Q: What is the starting design, and how does it sit on its target?

The target, an acylphosphatase from Balneolaceae: MAVQIKHYRITGRVQGVGFRYFTTKKAEALNLNGWVKNMPDGSVEVMLSGEGESIEEMLKHLREGPRSARVDKIIEISTTDKPEKFDDFSVRR

The starting design, a 94-residue minibinder: SLKEIIELLENNKISKKSIDKSYKIVDKYFKKYPDPELMDLLEDILDYLEWIIDPEERKKFQKFLKKRYGITPSEYAKILIEKLKKLVELIEKQ

Here is the predicted structure of the unmutated complex.
């Protein structure tokens, strides 16, 4: 099975609501690597590395978000980082 | 201790050194108190420090806060301080 790498920008009320913790726990459960990062414009960026089916399931979780969040849009970002290798899932700053 | 981070924020003593010290303090607390609410708040505080010290990131953050919530970064920091003080009180009562 081929490892995919996908980069997303998530908008809405997604900072200060436990989104990074939620994302980390779901990524671990789905055996996805990468990172999650709060951006100063209020959005959250997520890098996902793993199986395509796991990434698709992760997107369902991200669209729902934790109880306090409101996810407005999930936008796929074209990235020059794509051959980067990941061996864990972390909160990046 | 977490009180050192509160002091840093209250006195606006933000530098690369104080940010590095804050990382060490936060990492110690994550290992000792793996509480999701505390972890999320401490991550928000680290983000604030990183954004304020970088002029370009600071401008984006100022614009966002003003447009979305009508507040300044200084007002945002006060909210973080009050939240952290409350959590420190709860930890000390246990």
């Amino acid at each position: 099975m081929a490892v995919q790498i996908k980069h997303y920008r998530i908008t809405g009320r997604v900072q200060g609501v436990g989104f990074r913790y939620f994302t980390t726990k779901k990524a671990e459960a789905l055996n996805l690597n990468g990172w999650v990062k709060n951006m100063p414009d209020g959005s959250v960026e997520v890098m996902l590395s793993g199986e395509g089916e796991s990434i698709e399931e992760m997107l369902k979780h991200l669209r729902e978000g934790p109880r306090s969040a409101r996810v407005d849009k999930i936008i796929e970002i074209s990235t020059t980082d794509k051959p980067e290798k990941f061996d864990d899932f972390s909160v990046r700053r | 201790s977490l009180k050192e981070i509160i002091e840093l924020l209250e006195n606006n003593k933000i530098s690369k050194k104080s940010i590095d010290k804050s990382y060490k303090i936060v990492d110690k607390y994550f290992k000792k108190y793996p509480d999701p609410e505390l972890m999320d708040l401490l991550e928000d505080i680290l983000d604030y420090l990183e954004w304020i010290i970088d002029p370009e990131e600071r401008k984006k953050f100022q614009k966002f806060l003003k447009k979305r919530y009508g507040i300044t970064p200084s007002e945002y920091a006060k909210i973080l301080i009050e939240k952290l003080k409350k959590l420190v009180e709860l930890i000390e009562k246990q």

A: Every structure and binding outcome here is a computed prediction, not a measurement. The binder's third helix presents D40, D44 and D47 to target R20, and E43 to target R93. Binder W51 and the fourth helix, including F61 and F64, cover the target's turn from N38 to G42. Each trial edits the best binder so far, called the reference.

Q: What does W51Y+F61Y do?

A: It is predicted to be harmful. Binder W51 lies against target N38, M39 and P40, and F61 also meets that proline. The variant has no reliable pose. More polar rings may suit this patch less well, but neither edit is isolated.

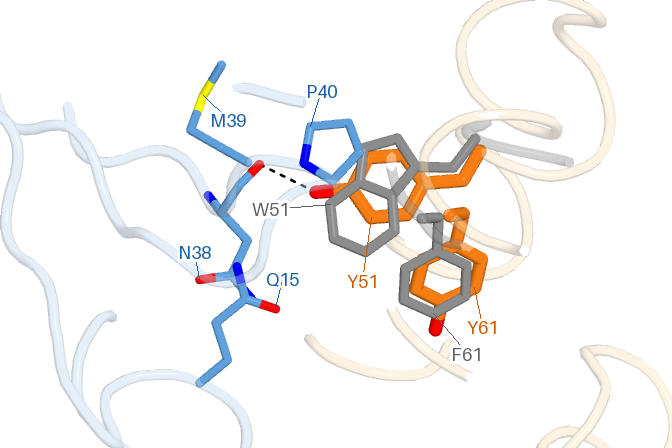
W51Y+F61Y near target N38, M39 and P40, with old side chains in gray, new ones in orange and target residues in blue. The close-ups each come from a single predicted structure, whose polar contacts are dashed; the discussion ignores those that don't recur across predictions.

Q: And F61K alone?

A: The prediction is that it is very harmful. A flexible, charged chain replaces the ring against target P40, and the placement becomes uncertain. The proline probably favors a nonpolar partner.

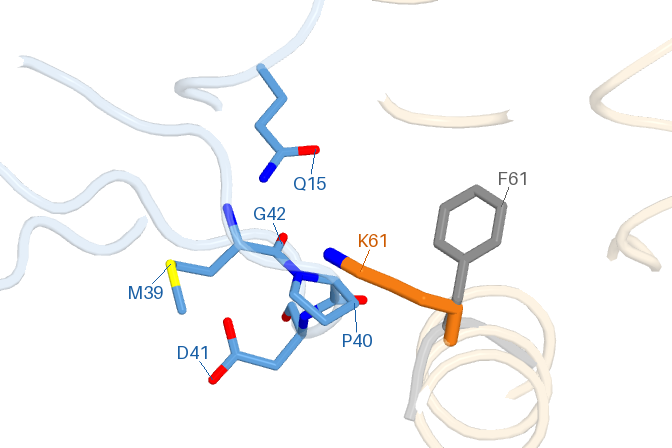
F61K, overlaid on the earlier pose, near target M39, P40 and D41.

Q: What about E43Q+D47G?

A: This pair is predicted to be very harmful. It removes salt bridges from binder E43 to target R93 and from D47 to target R20, leaving no dependable pose. Glycine may also loosen the helix.

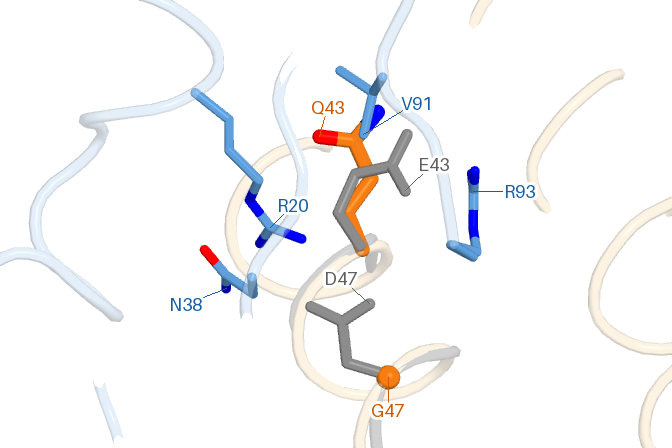
E43Q+D47G, overlaid on the earlier pose, near target R20, N38 and R93.

Q: How does F61R+F64M fare?

A: It comes out as harmful in the prediction. The original rings cover target P40, D41 and G42. Flexible replacements may cover that turn poorly, though their contacts cannot be established.

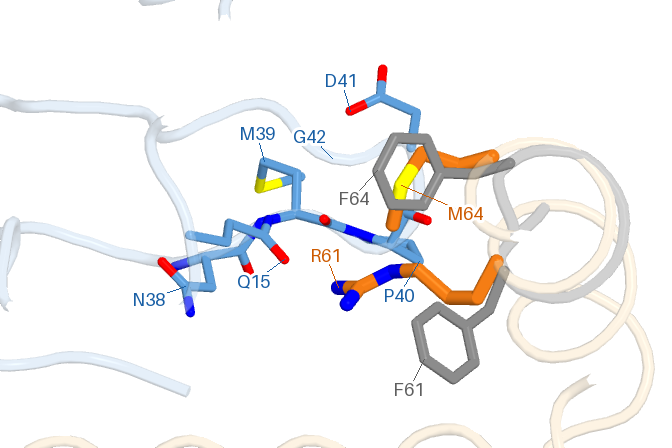
F61R+F64M, overlaid on the earlier pose, near target P40, D41 and G42.

Q: What happens with D47W+E57M?

A: A very harmful effect is predicted. Binder D47 pairs with target R20 and hydrogen-bonds to target N38, while E57 rests on target P40. Tryptophan cannot supply the charge, although either edit could contribute to the uncertain docking.

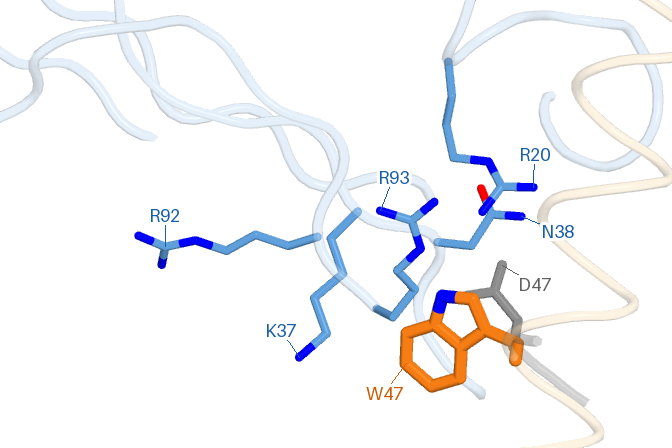
D47W beside target R20, N38 and R93.

Q: And D40N+F61W?

A: Together they are predicted to be harmful. Binder D40 gives up the charge that pairs with target R20, and the ring facing target P40 grows. With no trustworthy pose, the cause stays open.

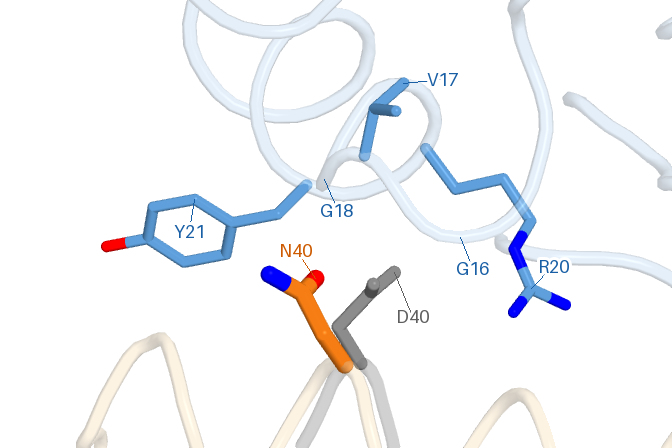
D40N beside target G18, R20 and Y21.

Q: What does D47H+K60A do?

A: It is predicted to be very harmful, and docking is again uncertain. Histidine lacks the negative charge that suits target R20, and alanine shortens a side chain that touched target P40.

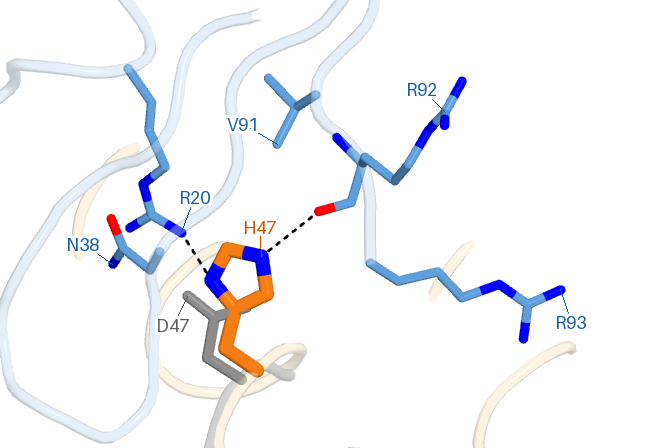
D47H beside target R20, N38 and R93.

Q: What about P36G?

A: In this reference, the prediction is very harmful. Binder P36, early in the third helix, rests on target Y21. Glycine removes the ring and frees the backbone, which may matter here, but no clear pose confirms it.

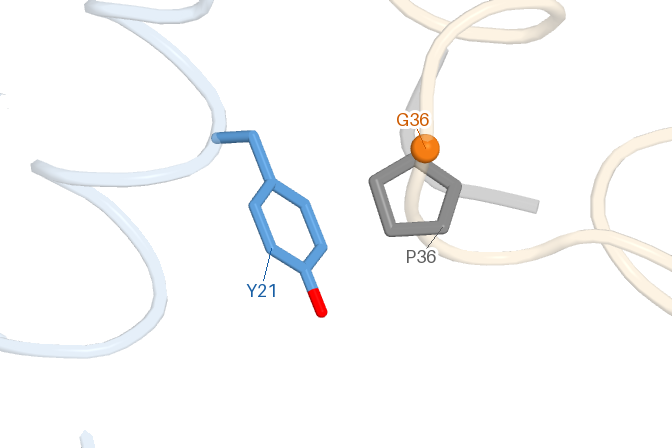
P36G, overlaid on the earlier pose, near target Y21.

Q: How does D47Q fare?

A: It is predicted to be very harmful by itself, with no settled pose. Glutamine can hydrogen-bond but is longer and neutral, suggesting that polarity alone is insufficient between target R20 and N38.

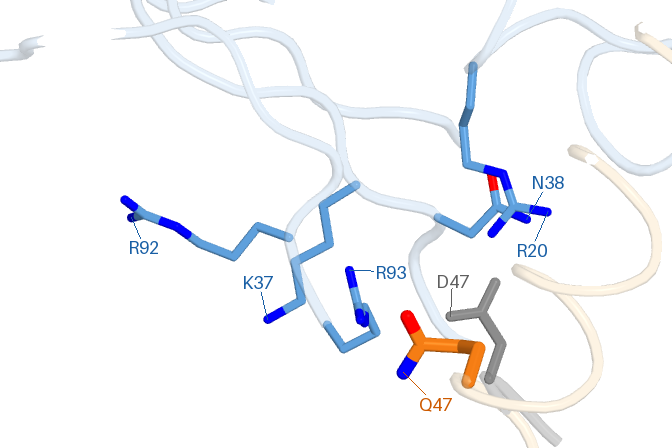
D47Q beside target R20, N38 and R93.

Q: And F64V?

A: The predicted effect is harmful. Binder F64 lies over target D41 and G42. Branched valine may fit there poorly and is less comfortable in a helix, though its placement is unresolved.

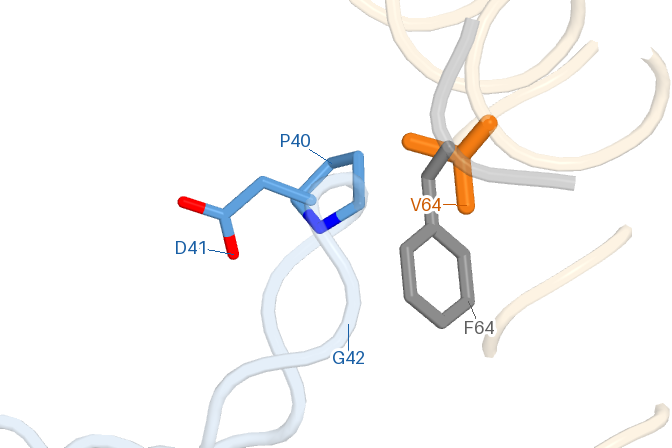
F64V near target P40, D41 and G42.

Q: What happens with D47A?

A: This too is predicted to be very harmful. Alanine suits helices and adds no bulk, so the missing bonds to target R20 and N38 likely explain the uncertain docking.

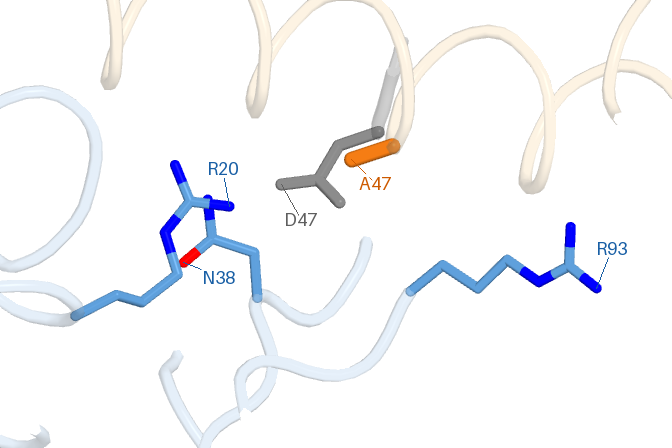
D47A near target R20, N38 and R93.

Q: What about F64I+R68N?

A: The combination is predicted to be very harmful. It removes a possible repulsion between binder R68 and target R70, but also replaces the ring over target D41 and G42. No reliable pose emerges to separate these effects.

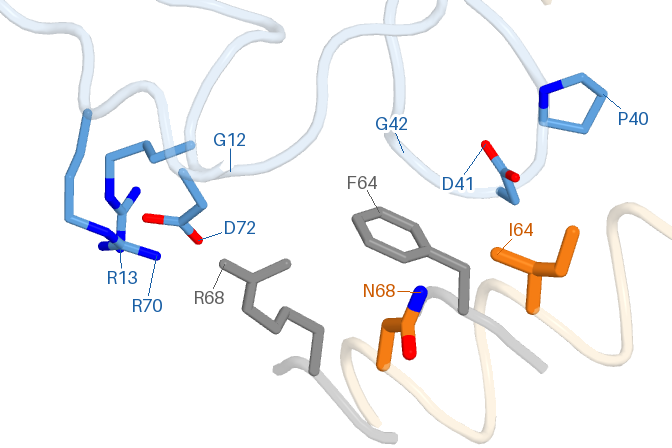
F64I+R68N near target D41, G42 and R70.

Q: And D44S+D47Y?

A: A very harmful outcome is predicted. Both original aspartates form salt bridges with target R20, so the unsettled pose plausibly reflects lost charge pairing. The starting design remains the reference.

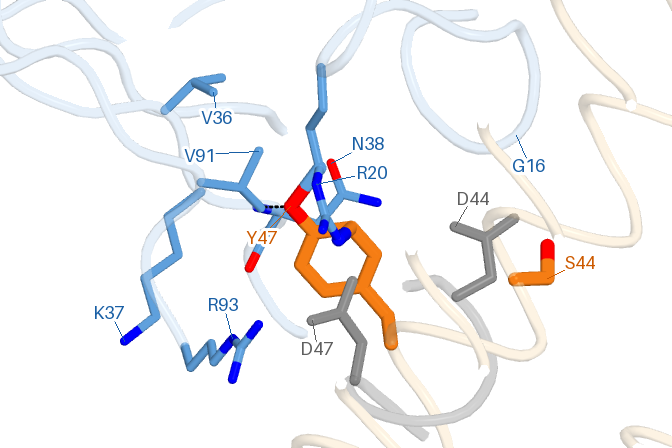
D44S+D47Y near target G16, R20 and N38.

Q: What does Y48K do?

A: It is predicted to be very helpful and is carried forward. Binder Y48, on the third helix, has no consistent target contact, whereas lysine hydrogen-bonds to target Q15. Binder D44 also gains a hydrogen bond to target N38, while E43 slips off target V91 and L46 off target R93. The long, polar side chain may help seat the helix along the target's loop.

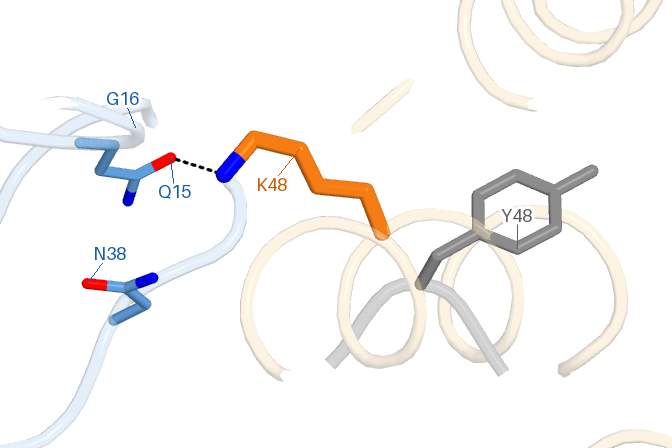
Y48K beside target Q15, G16 and N38.

Q: How does I52V+F64Y fare?

A: The pair is predicted to be helpful and joins Y48K in the reference. Binder position 52 makes no lasting target contact either way, and tyrosine covers target D41 and G42 as phenylalanine did. Binder E57 settles against target P40, and D40 leaves target Y21. These contacts do not clearly explain the gain or credit either edit.

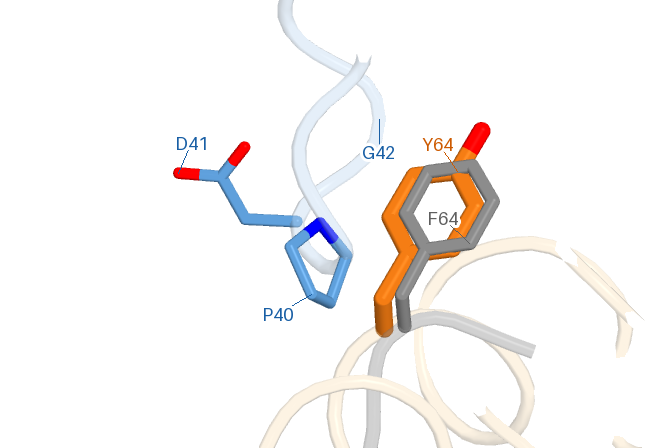
F64Y beside target P40, D41 and G42.

Q: What about D40N alone?

A: The prediction is very harmful. Binder D40 forms a salt bridge with target R20, while asparagine merely rests against target G18. Binder D44 picks up a salt bridge to that arginine, apparently without compensating. Since the side chains are similar in size, charge probably matters.

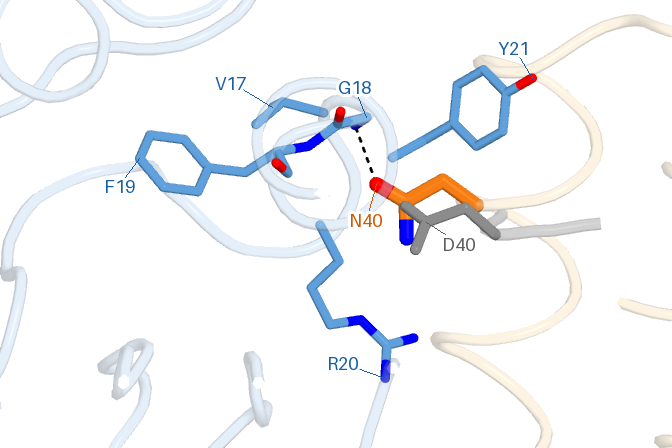
D40N beside target G18, R20 and Y21.

Q: And D47Q+K48R?

A: It is predicted to be very harmful. Arginine keeps the hydrogen bond to target Q15. Glutamine hydrogen-bonds to target R20 and touches target R93, but loses the salt bridge and the bond to target N38. The earlier result for D47Q alone makes it the likelier cause.

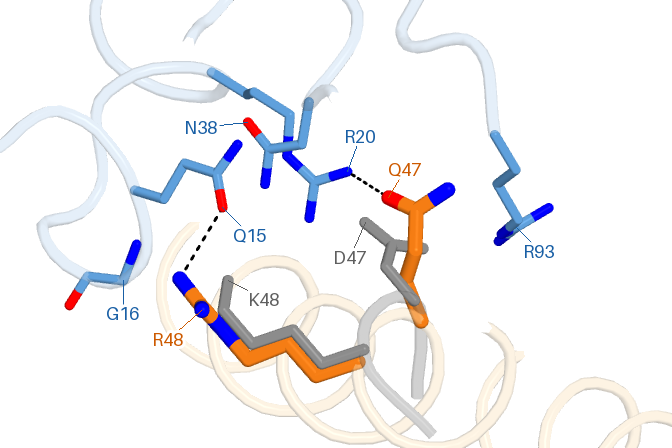
D47Q+K48R near target Q15, R20 and N38.

Q: What happens with D44T+Y64N?

A: It is predicted to be harmless, bringing no real change, and is not kept. Threonine preserves hydrogen bonds to target N38 and the G16 backbone, and adds one to target R20. Asparagine leaves target D41 and G42 and only grazes target P40. Binder D40 gains bonds to the target's G16 and V17 backbone, while K48 releases target Q15. Gains and losses may cancel.

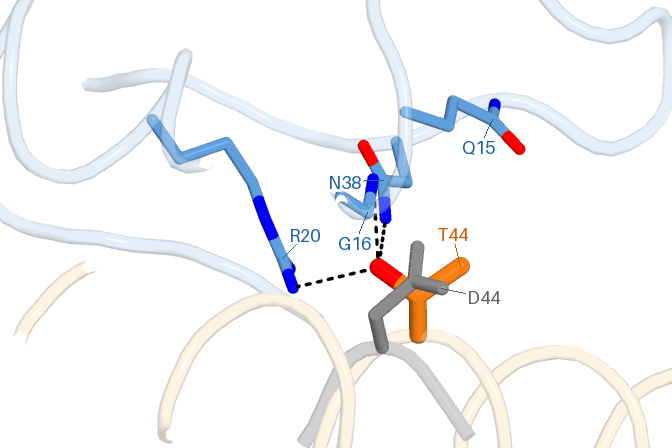
D44T beside target G16, R20 and N38.

Q: What does P36G+Q62K do?

A: This pair is predicted to be helpful and becomes the reference. Glycine only brushes target Y21, and binder position 62 has no stable target contact before or after. Target R93 swaps salt bridges with binder D20 and E50 for D27 and E43, and is no longer close to the like charge of binder K16. That rearrangement may help. P36G alone was predicted to harm the starting design, so its effect may depend on context, or Q62K may outweigh it.

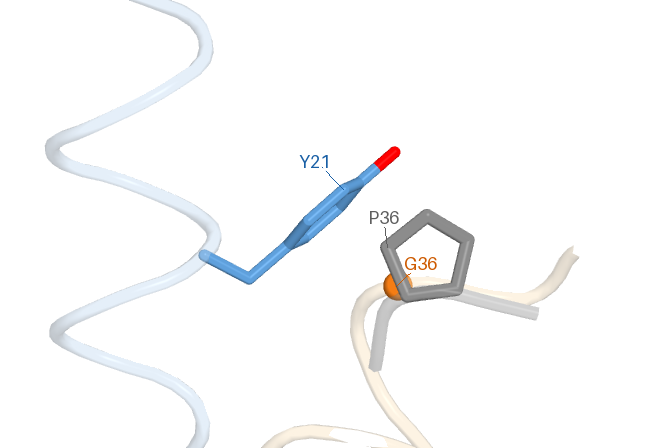
P36G near target Y21.

Q: Which design is best overall?

A: The one carrying P36G+Y48K+I52V+Q62K+F64Y, which is predicted to be much better than the start and has a confidently modelled interface.

Its sequence: SLKEIIELLENNKISKKSIDKSYKIVDKYFKKYPDGELMDLLEDILDKLEWVIDPEERKKFKKYLKKRYGITPSEYAKILIEKLKKLVELIEKQ

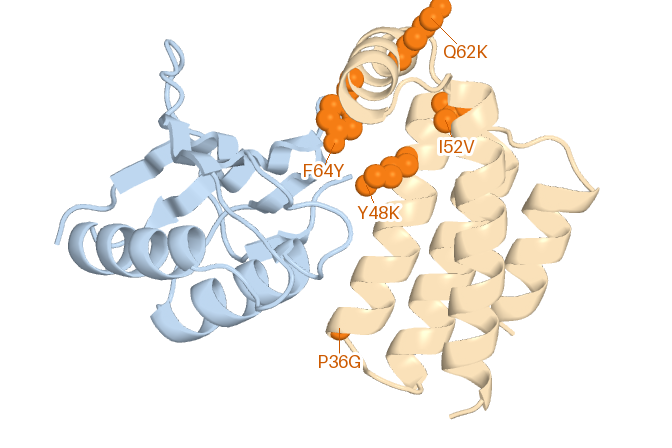
The final complex, with the target in pale blue, the binder in pale orange and side chains that differ from the start as orange spheres.

Q: What does this target want from a binder?

A: Above all, the predictions favor aspartates at binder positions 40 and 47, both pairing with target R20, with D47 also bonding to target N38. They disfavor neutralizing either, even with a similar amide. Binder D27 and E43 offer further acids to target R93, though neither is tested alone.

Along the target's Q15 and G16 loop, they favor lysine over tyrosine at binder position 48, and a short hydrogen-bonding side chain at 44, where threonine is tolerated in combination.

Around target P40, the favored design keeps binder W51 and F61, and a positive charge at 61 is best avoided. Binder position 64 does well with tyrosine over target D41 and G42, while variants with aliphatic side chains there fare worse. A ring is not shown to be essential, since asparagine is tolerated alongside D44T.